Mutating a minibinder against a methyltransferase small domain-containing protein

The target was a methyltransferase small domain-containing protein from Bacillota.

Target sequence: MSYELVDLGNGLVFKQKQDSFRFGCDGVEIANFCEGGKGDKIADLGAGTGIIDVLLAGKRGMNVTAVEIQSELCEYVRENSHINGLEDLITVINAPMQKISDYVEVGSMDAVVSNPPYRKCGSGMKQENRSIAIARHEIAVKLSEVCDAAAYLLSSGGKFFVINQTERLAETMYECKKRKLEPKKLQILTPNEVKEPHLFMLKCVKDGKEGLIVCKERPVRVEVN

Starting binder sequence: SKEALIAEIERIIAKYPLSGENRSWLESLIRFLREKGPGNPTIVEKVDRLVDWFLRYTLGVPR

Structure prediction before any mutation:
Amino acid sequence: MSYELVDLGNGLVFKQKQDSFRFGCDGVEIANFCEGGKGDKIADLGAGTGIIDVLLAGKRGMNVTAVEIQSELCEYVRENSHINGLEDLITVINAPMQKISDYVEVGSMDAVVSNPPYRKCGSGMKQENRSIAIARHEIAVKLSEVCDAAAYLLSSGGKFFVINQTERLAETMYECKKRKLEPKKLQILTPNEVKEPHLFMLKCVKDGKEGLIVCKERPVRVEVN
Amino acid sequence: SKEALIAEIERIIAKYPLSGENRSWLESLIRFLREKGPGNPTIVEKVDRLVDWFLRYTLGVPR
């Protein structure tokens, strides 16, 4: 197992696995798509190694709650928080997001962000077996459960930010609207490489009025800022 | 300073019975420090915090 240290710019660095480097592009995009600043409380549902958390806390000064079920990934979030001096801004909850009510009060967040599971990490990640991939997907959180957690955490008028492959866009909008998470802004990201999927980023507002704005599509950016 | 931190990392490598993976990681930090262009004190500070984490939590020893 081999790690690398990545310079994120703006005085931030990030430790990650060598074969997972491109995973951060999705996280960078959704972090930049988020809204908010100092004093705002945001939950990251399925934090992974913490790229979103470091960017939100380090660049925006937000108070981040990183929710991650895998203890090994939680330690990466803690390590990356320590490296960047962000321990006072990033809280790690090692738990399934379906149990978030055991840890966080209802309606206590200004925002929620998620890059839901089933996406492969960046370049170099390999599926060894279709049965293993299916089991990992079935252990991973369903979109309905992500939306349940987001709806629980958000105050009325709070914002939910989500990134995923465009093939999951209709399902995502459906699960959001069922829970009064009203789609307000959609950004389509085109792939830089032929084999990579199109992505969407969606902003929803809890108890928001109808009126979706669709941004002009653009390529995925691979650089921070 | 970058040079002082590199020397400290080299001392850690010499002092502790490290696994191959842990040794390789520390050597990669030295390479990272050397590969940066004109001095970047923020990068040195971040690697310094990473060395602190490595000692406290990876090795379980005081710095």

All structures and mutation effects described here came from computation, and none was measured in an experiment.

1. The first candidate carried R49L, in the binder's third helix. Arg49 had hydrogen-bonded with the target's His82, rested against His82 and Ile83, and formed a salt bridge with Glu87. The mutation was predicted to be harmful, and the starting design remained the running best. The model could not place this candidate on the target with confidence. Leucine has neither charge nor side-chain hydrogen-bond donors, so the loss of arginine's polar contacts was the likely cause.

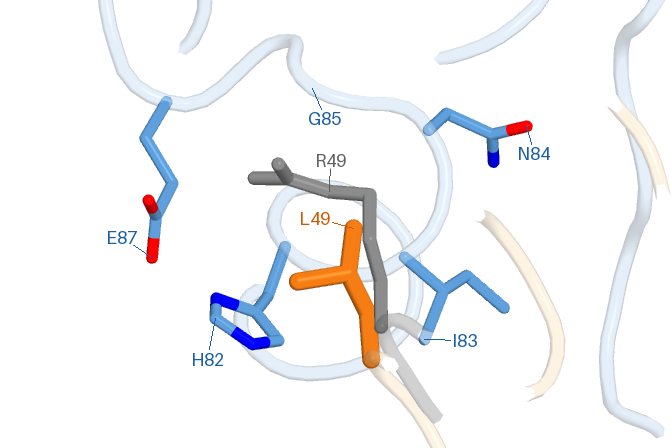
R49L is shown near the target's His82, Ile83 and Glu87, with the old side chain in gray, the new one in orange and target residues in blue. These views use one predicted model apiece and draw its polar contacts as dashes; the discussion ignores those that don't recur across predictions.

2. S24D changed a serine in the binder's second helix that had no lasting contact with the target. It was predicted to be neutral and was not kept. The aspartate also stayed clear of the target, so its charge presumably had little to act on.

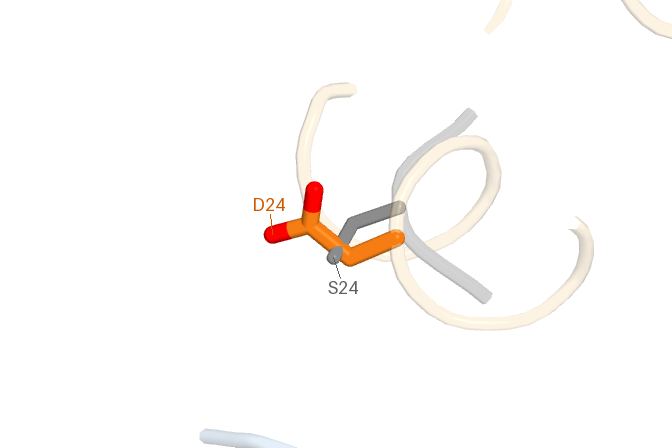
S24D is shown, with no target residue close enough to draw.

3. K36I replaced a second-helix lysine that only grazed the target's Asp7. The prediction rated it harmless but no improvement, and the running best stood. Ile36 found no steady partner, while the binder's Ile43 gained contact with the target's Gly11 and Val13. A marginal contact was probably cheap to lose.

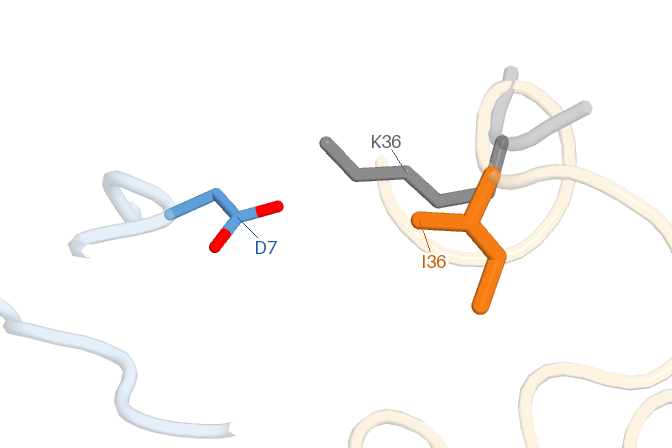
K36I is shown beside the target's Asp7.

4. The next candidate carried K46R, in the third helix. Lys46 had donated a hydrogen bond to the backbone of the target's Gly11 and lain against Val13, Ile83 and Asn84. This candidate came out far ahead in the prediction and became the running best. Arg46 preserved those contacts and added a hydrogen bond to the backbone of the target's Asn84. Arginine's broad guanidinium group can donate in several directions at once, which probably let it bridge the target's Gly11 loop and the helix ending at Asn84.

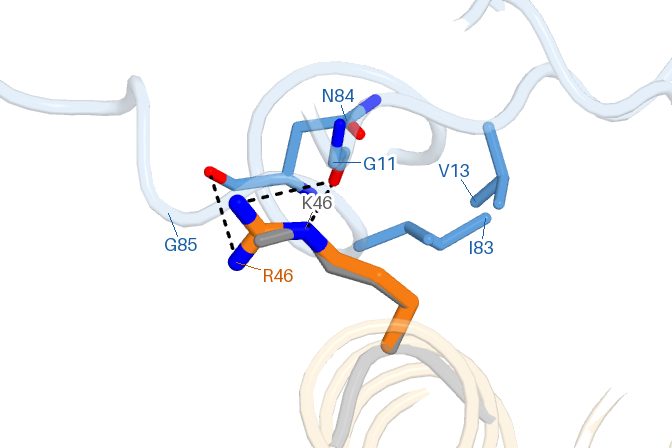
K46R is shown among the target's Gly11, Val13, Ile83 and Asn84.

5. S24D was tried again, now alongside Arg46, with the binder's Ser24 still lacking a target partner. It was predicted to make essentially no difference and was set aside. As before, Asp24 did not engage the target.

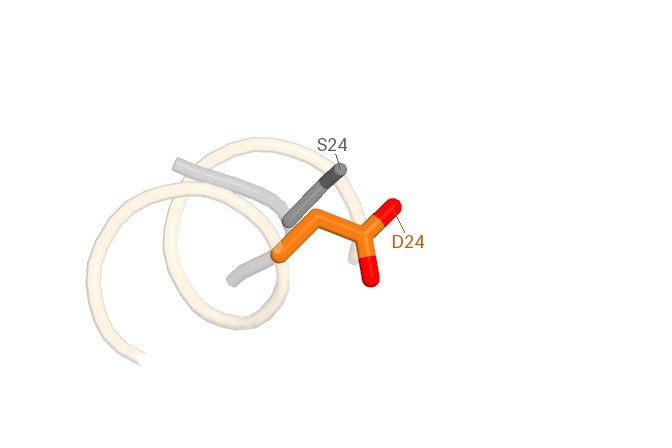
S24D is shown in close-up, without any target residue in range.

6. Y57N exchanged a third-helix tyrosine, which made no consistent target contact, for a smaller polar residue. The mutation was predicted to be tolerated, without gain, and was not adopted. Asn57 made no such contact either, suggesting that the aromatic ring had contributed little to the interface.

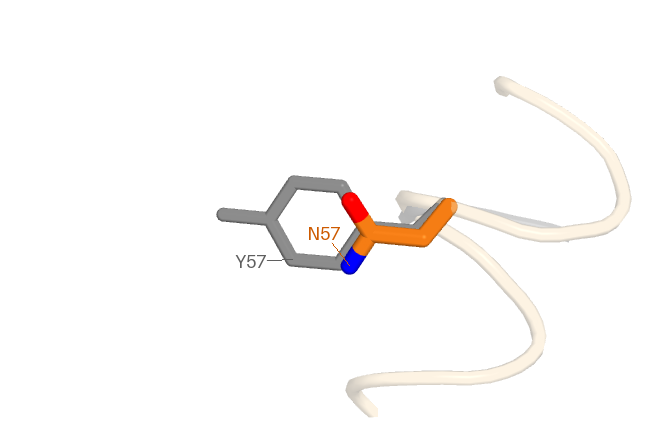
Y57N is shown, with no target residue near enough to appear.

7. N22D put a negative charge in the second helix, where Asn22 had no regular contact with the target. Its predicted effect was neutral, leaving the running best unchanged. Asp22 remained off the interface, and a new contact between the binder's Arg49 and the target's Gly85 brought no evident benefit.

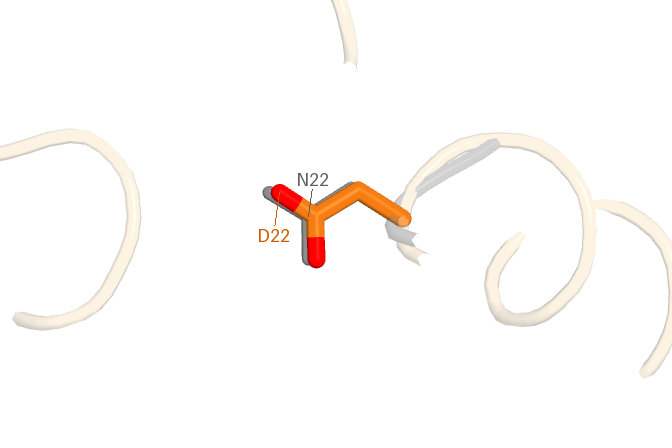
N22D is shown, with no target residue within drawing distance.

8. This candidate combined E21Q and F32W in the second helix with R46A and R49D in the third. Glu21 had brushed the target's Met1 and Tyr3, and Phe32 had rested on Leu5. Arg46 had bonded to the target backbone at Gly11 and Asn84, and Arg49 to His82 and Glu87. The set was predicted to be severely deleterious and was discarded. No reliable binding arrangement emerged. Losing both arginines was a plausible cause, especially with an acid now likely to face the target's Glu87, but the individual effects could not be separated.

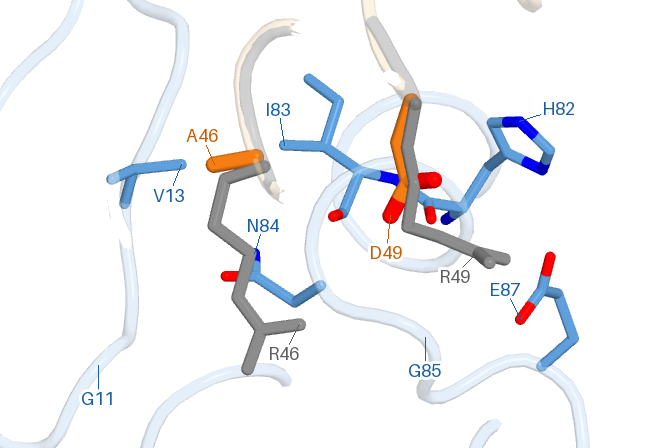
R46A and R49D are laid onto the earlier design's pose, near the target's Gly11, His82, Asn84 and Glu87.

9. F32Y, I43K, R46E and L50F were made together. Phe32 had contacted the target's Leu5, Ile43 had skimmed Asp7 and Val13, and Arg46 had bridged Gly11 and Asn84. Leu50, in the third helix, had sat against the target's Leu5 and Ile83. The combination was expected to hurt badly and was dropped. Its position on the target was uncertain. Glutamate cannot donate hydrogen bonds to backbone carbonyls, and phenylalanine may have crowded position 50, although neither was tested alone.

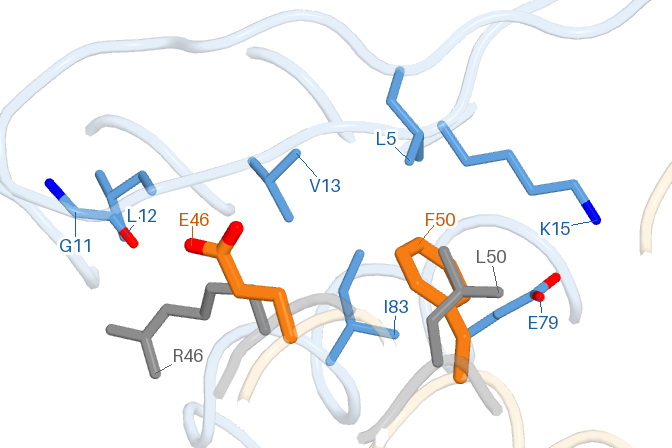
R46E and L50F are shown with target residues including Leu5, Gly11, Val13 and Ile83.

10. Another candidate joined E21Y to the third-helix mutations T42P, D52T and W53H. Glu21 had lightly touched the target's Met1 and Tyr3, Thr42 had met Gly11, Asp52 had hydrogen-bonded to His82, and Trp53 had covered Arg78, Glu79 and His82. The candidate fell far behind in the prediction, so the running best stayed. The complex could not be modelled convincingly. Proline can distort a helix, threonine lacks aspartate's charge, and histidine covers less surface than tryptophan, so several mutations could have contributed.

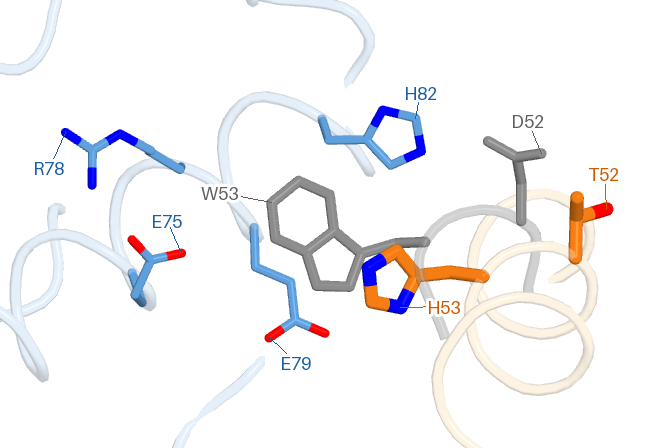
W53H and D52T are shown next to the target's Glu75, Arg78, Glu79 and His82.

11. K2M and E10Q, in the first helix, were combined with N22D and S24D. None of the original residues had held a steady contact with the target. Together the mutations were predicted to be beneficial, and all four passed into the new running best. The new residues also stayed off the interface, though the binder's Phe32 gained contact with the target's Asp7. The contacts did not really explain the gain. N22D and S24D had each been neutral alone, and no single mutation could be credited.

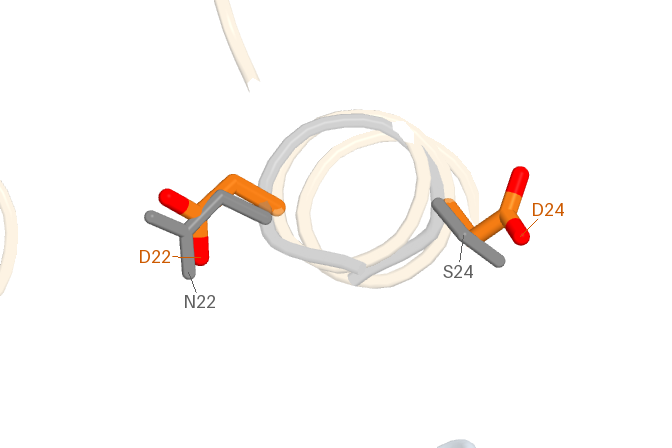
S24D and N22D are shown, with no target residue close enough to include.

12. I43K, R46K, V47I and R49S all lay in the third helix. Ile43 had made glancing contact with the target's Asp7 and Val13, as had Val47 with Leu5. Arg46 had held the target's Gly11 and Asn84, and Arg49 its His82 and Glu87. These mutations were predicted to be highly damaging and were not retained. No trustworthy pose was found. The result fitted the single mutations that had favored arginine at 46 and 49, though I43K and V47I may have shared the blame.

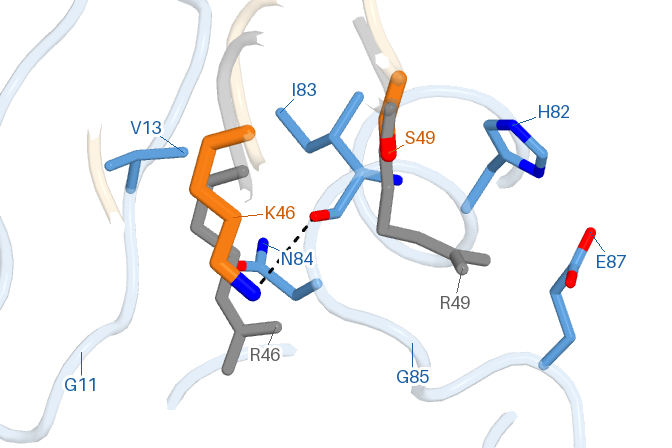
R46K and R49S are shown near the target's Gly11, His82, Asn84 and Glu87.

13. Y57N was revisited on the current running best, where Tyr57 still had no stable target contact. It was predicted to be neutral and was left out. Asn57 again found no partner, consistent with a position outside the interface.

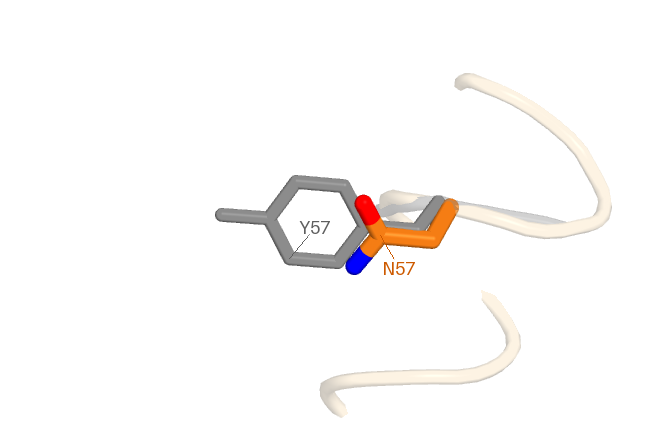
Y57N is shown on its own, with no target residue in range.

14. L50A shortened the third-helix side chain that had lain against the target's Leu5 and Ile83. The mutation was predicted to be strongly advantageous, and this candidate became the running best. Ala50 kept the contact with the target's Ile83 but no longer reached Leu5. Elsewhere, the binder's Lys36 formed a salt bridge with the target's Asp7, and its Arg49 met Gly85. Alanine is small and favors helices, so removing bulk may have let the binder settle more snugly, improving neighboring contacts at the cost of one of its own.

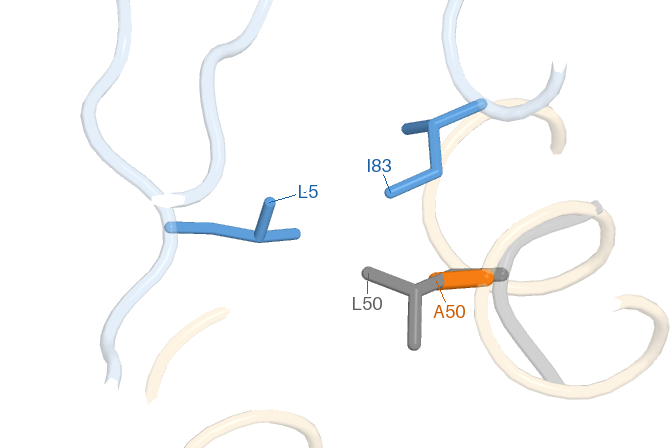
L50A is shown with the target's Leu5 and Ile83.

15. W25L, S28W and F32R, in the second helix, were combined with R46T. Trp25 had lain across the target's Tyr3, Glu4, Leu5 and Lys15, and Ser28 had just reached Tyr3 and Glu4. Phe32 had covered the target's Leu5, Val6, Asp7 and Val13, while Arg46 had linked Gly11 and Asn84. The candidate was expected to hurt predicted binding greatly and was not carried forward. The model gave it no dependable placement. Removing aromatic cover from the target's strands, adding bulk at 28 and shortening residue 46 were all possible causes.

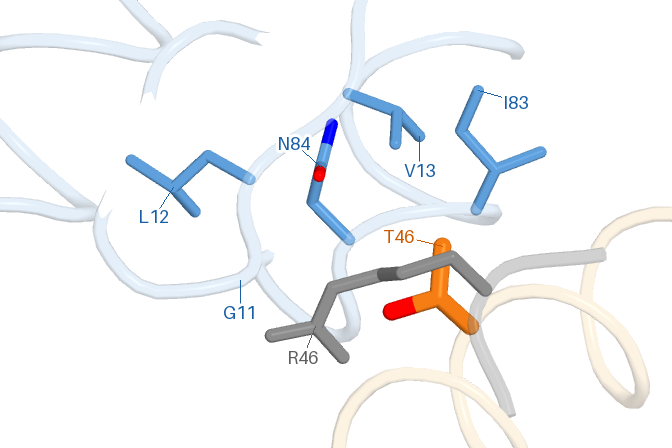
R46T is shown among the target's Gly11, Leu12, Val13, Ile83 and Asn84.

The best design overall was candidate 14, carrying K2M, E10Q, N22D, S24D, K46R and L50A. It came out far ahead of the start in the prediction, with a confidently modelled interface.

Final binder sequence: SMEALIAEIQRIIAKYPLSGEDRDWLESLIRFLREKGPGNPTIVERVDRAVDWFLRYTLGVPR

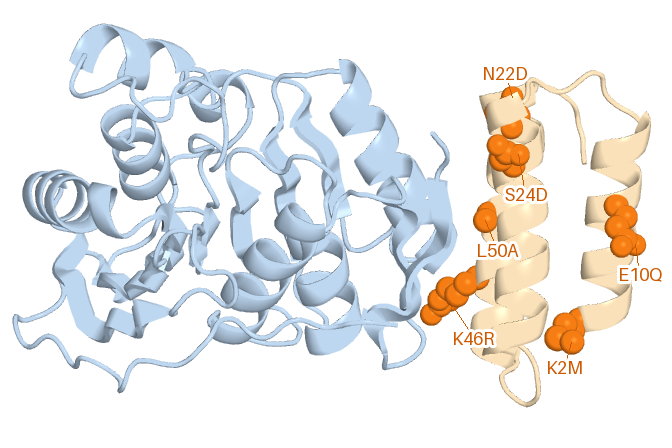
The final complex is shown with the target in pale blue, the binder in pale orange and the side chains that differ from the start as orange spheres.

For this target, the predictions favored a binder whose third helix offered arginine at 46, to hydrogen-bond with the target backbone at Gly11 and Asn84, and arginine at 49, to engage His82 and Glu87. They also preferred a small alanine at 50 against the target's Ile83. Each of these preferences was supported by a single mutation.

The rest of the modelled interface was less directly tested. The binder's Trp25, Leu29 and Phe32 supplied nonpolar cover for the target's strands around Leu5, and Lys36 paired with the target's Asp7, although that lysine had been dispensable earlier. The binder's Thr42 met the target's Gly11, while its Asp52 bonded to His82 and its Trp53 lay along Arg78, Glu79 and His82. Binder positions 22, 24 and 57 tolerated the mutations tried. The predictions argued against replacing either arginine, restoring bulk at 50, or changing several contact residues at once.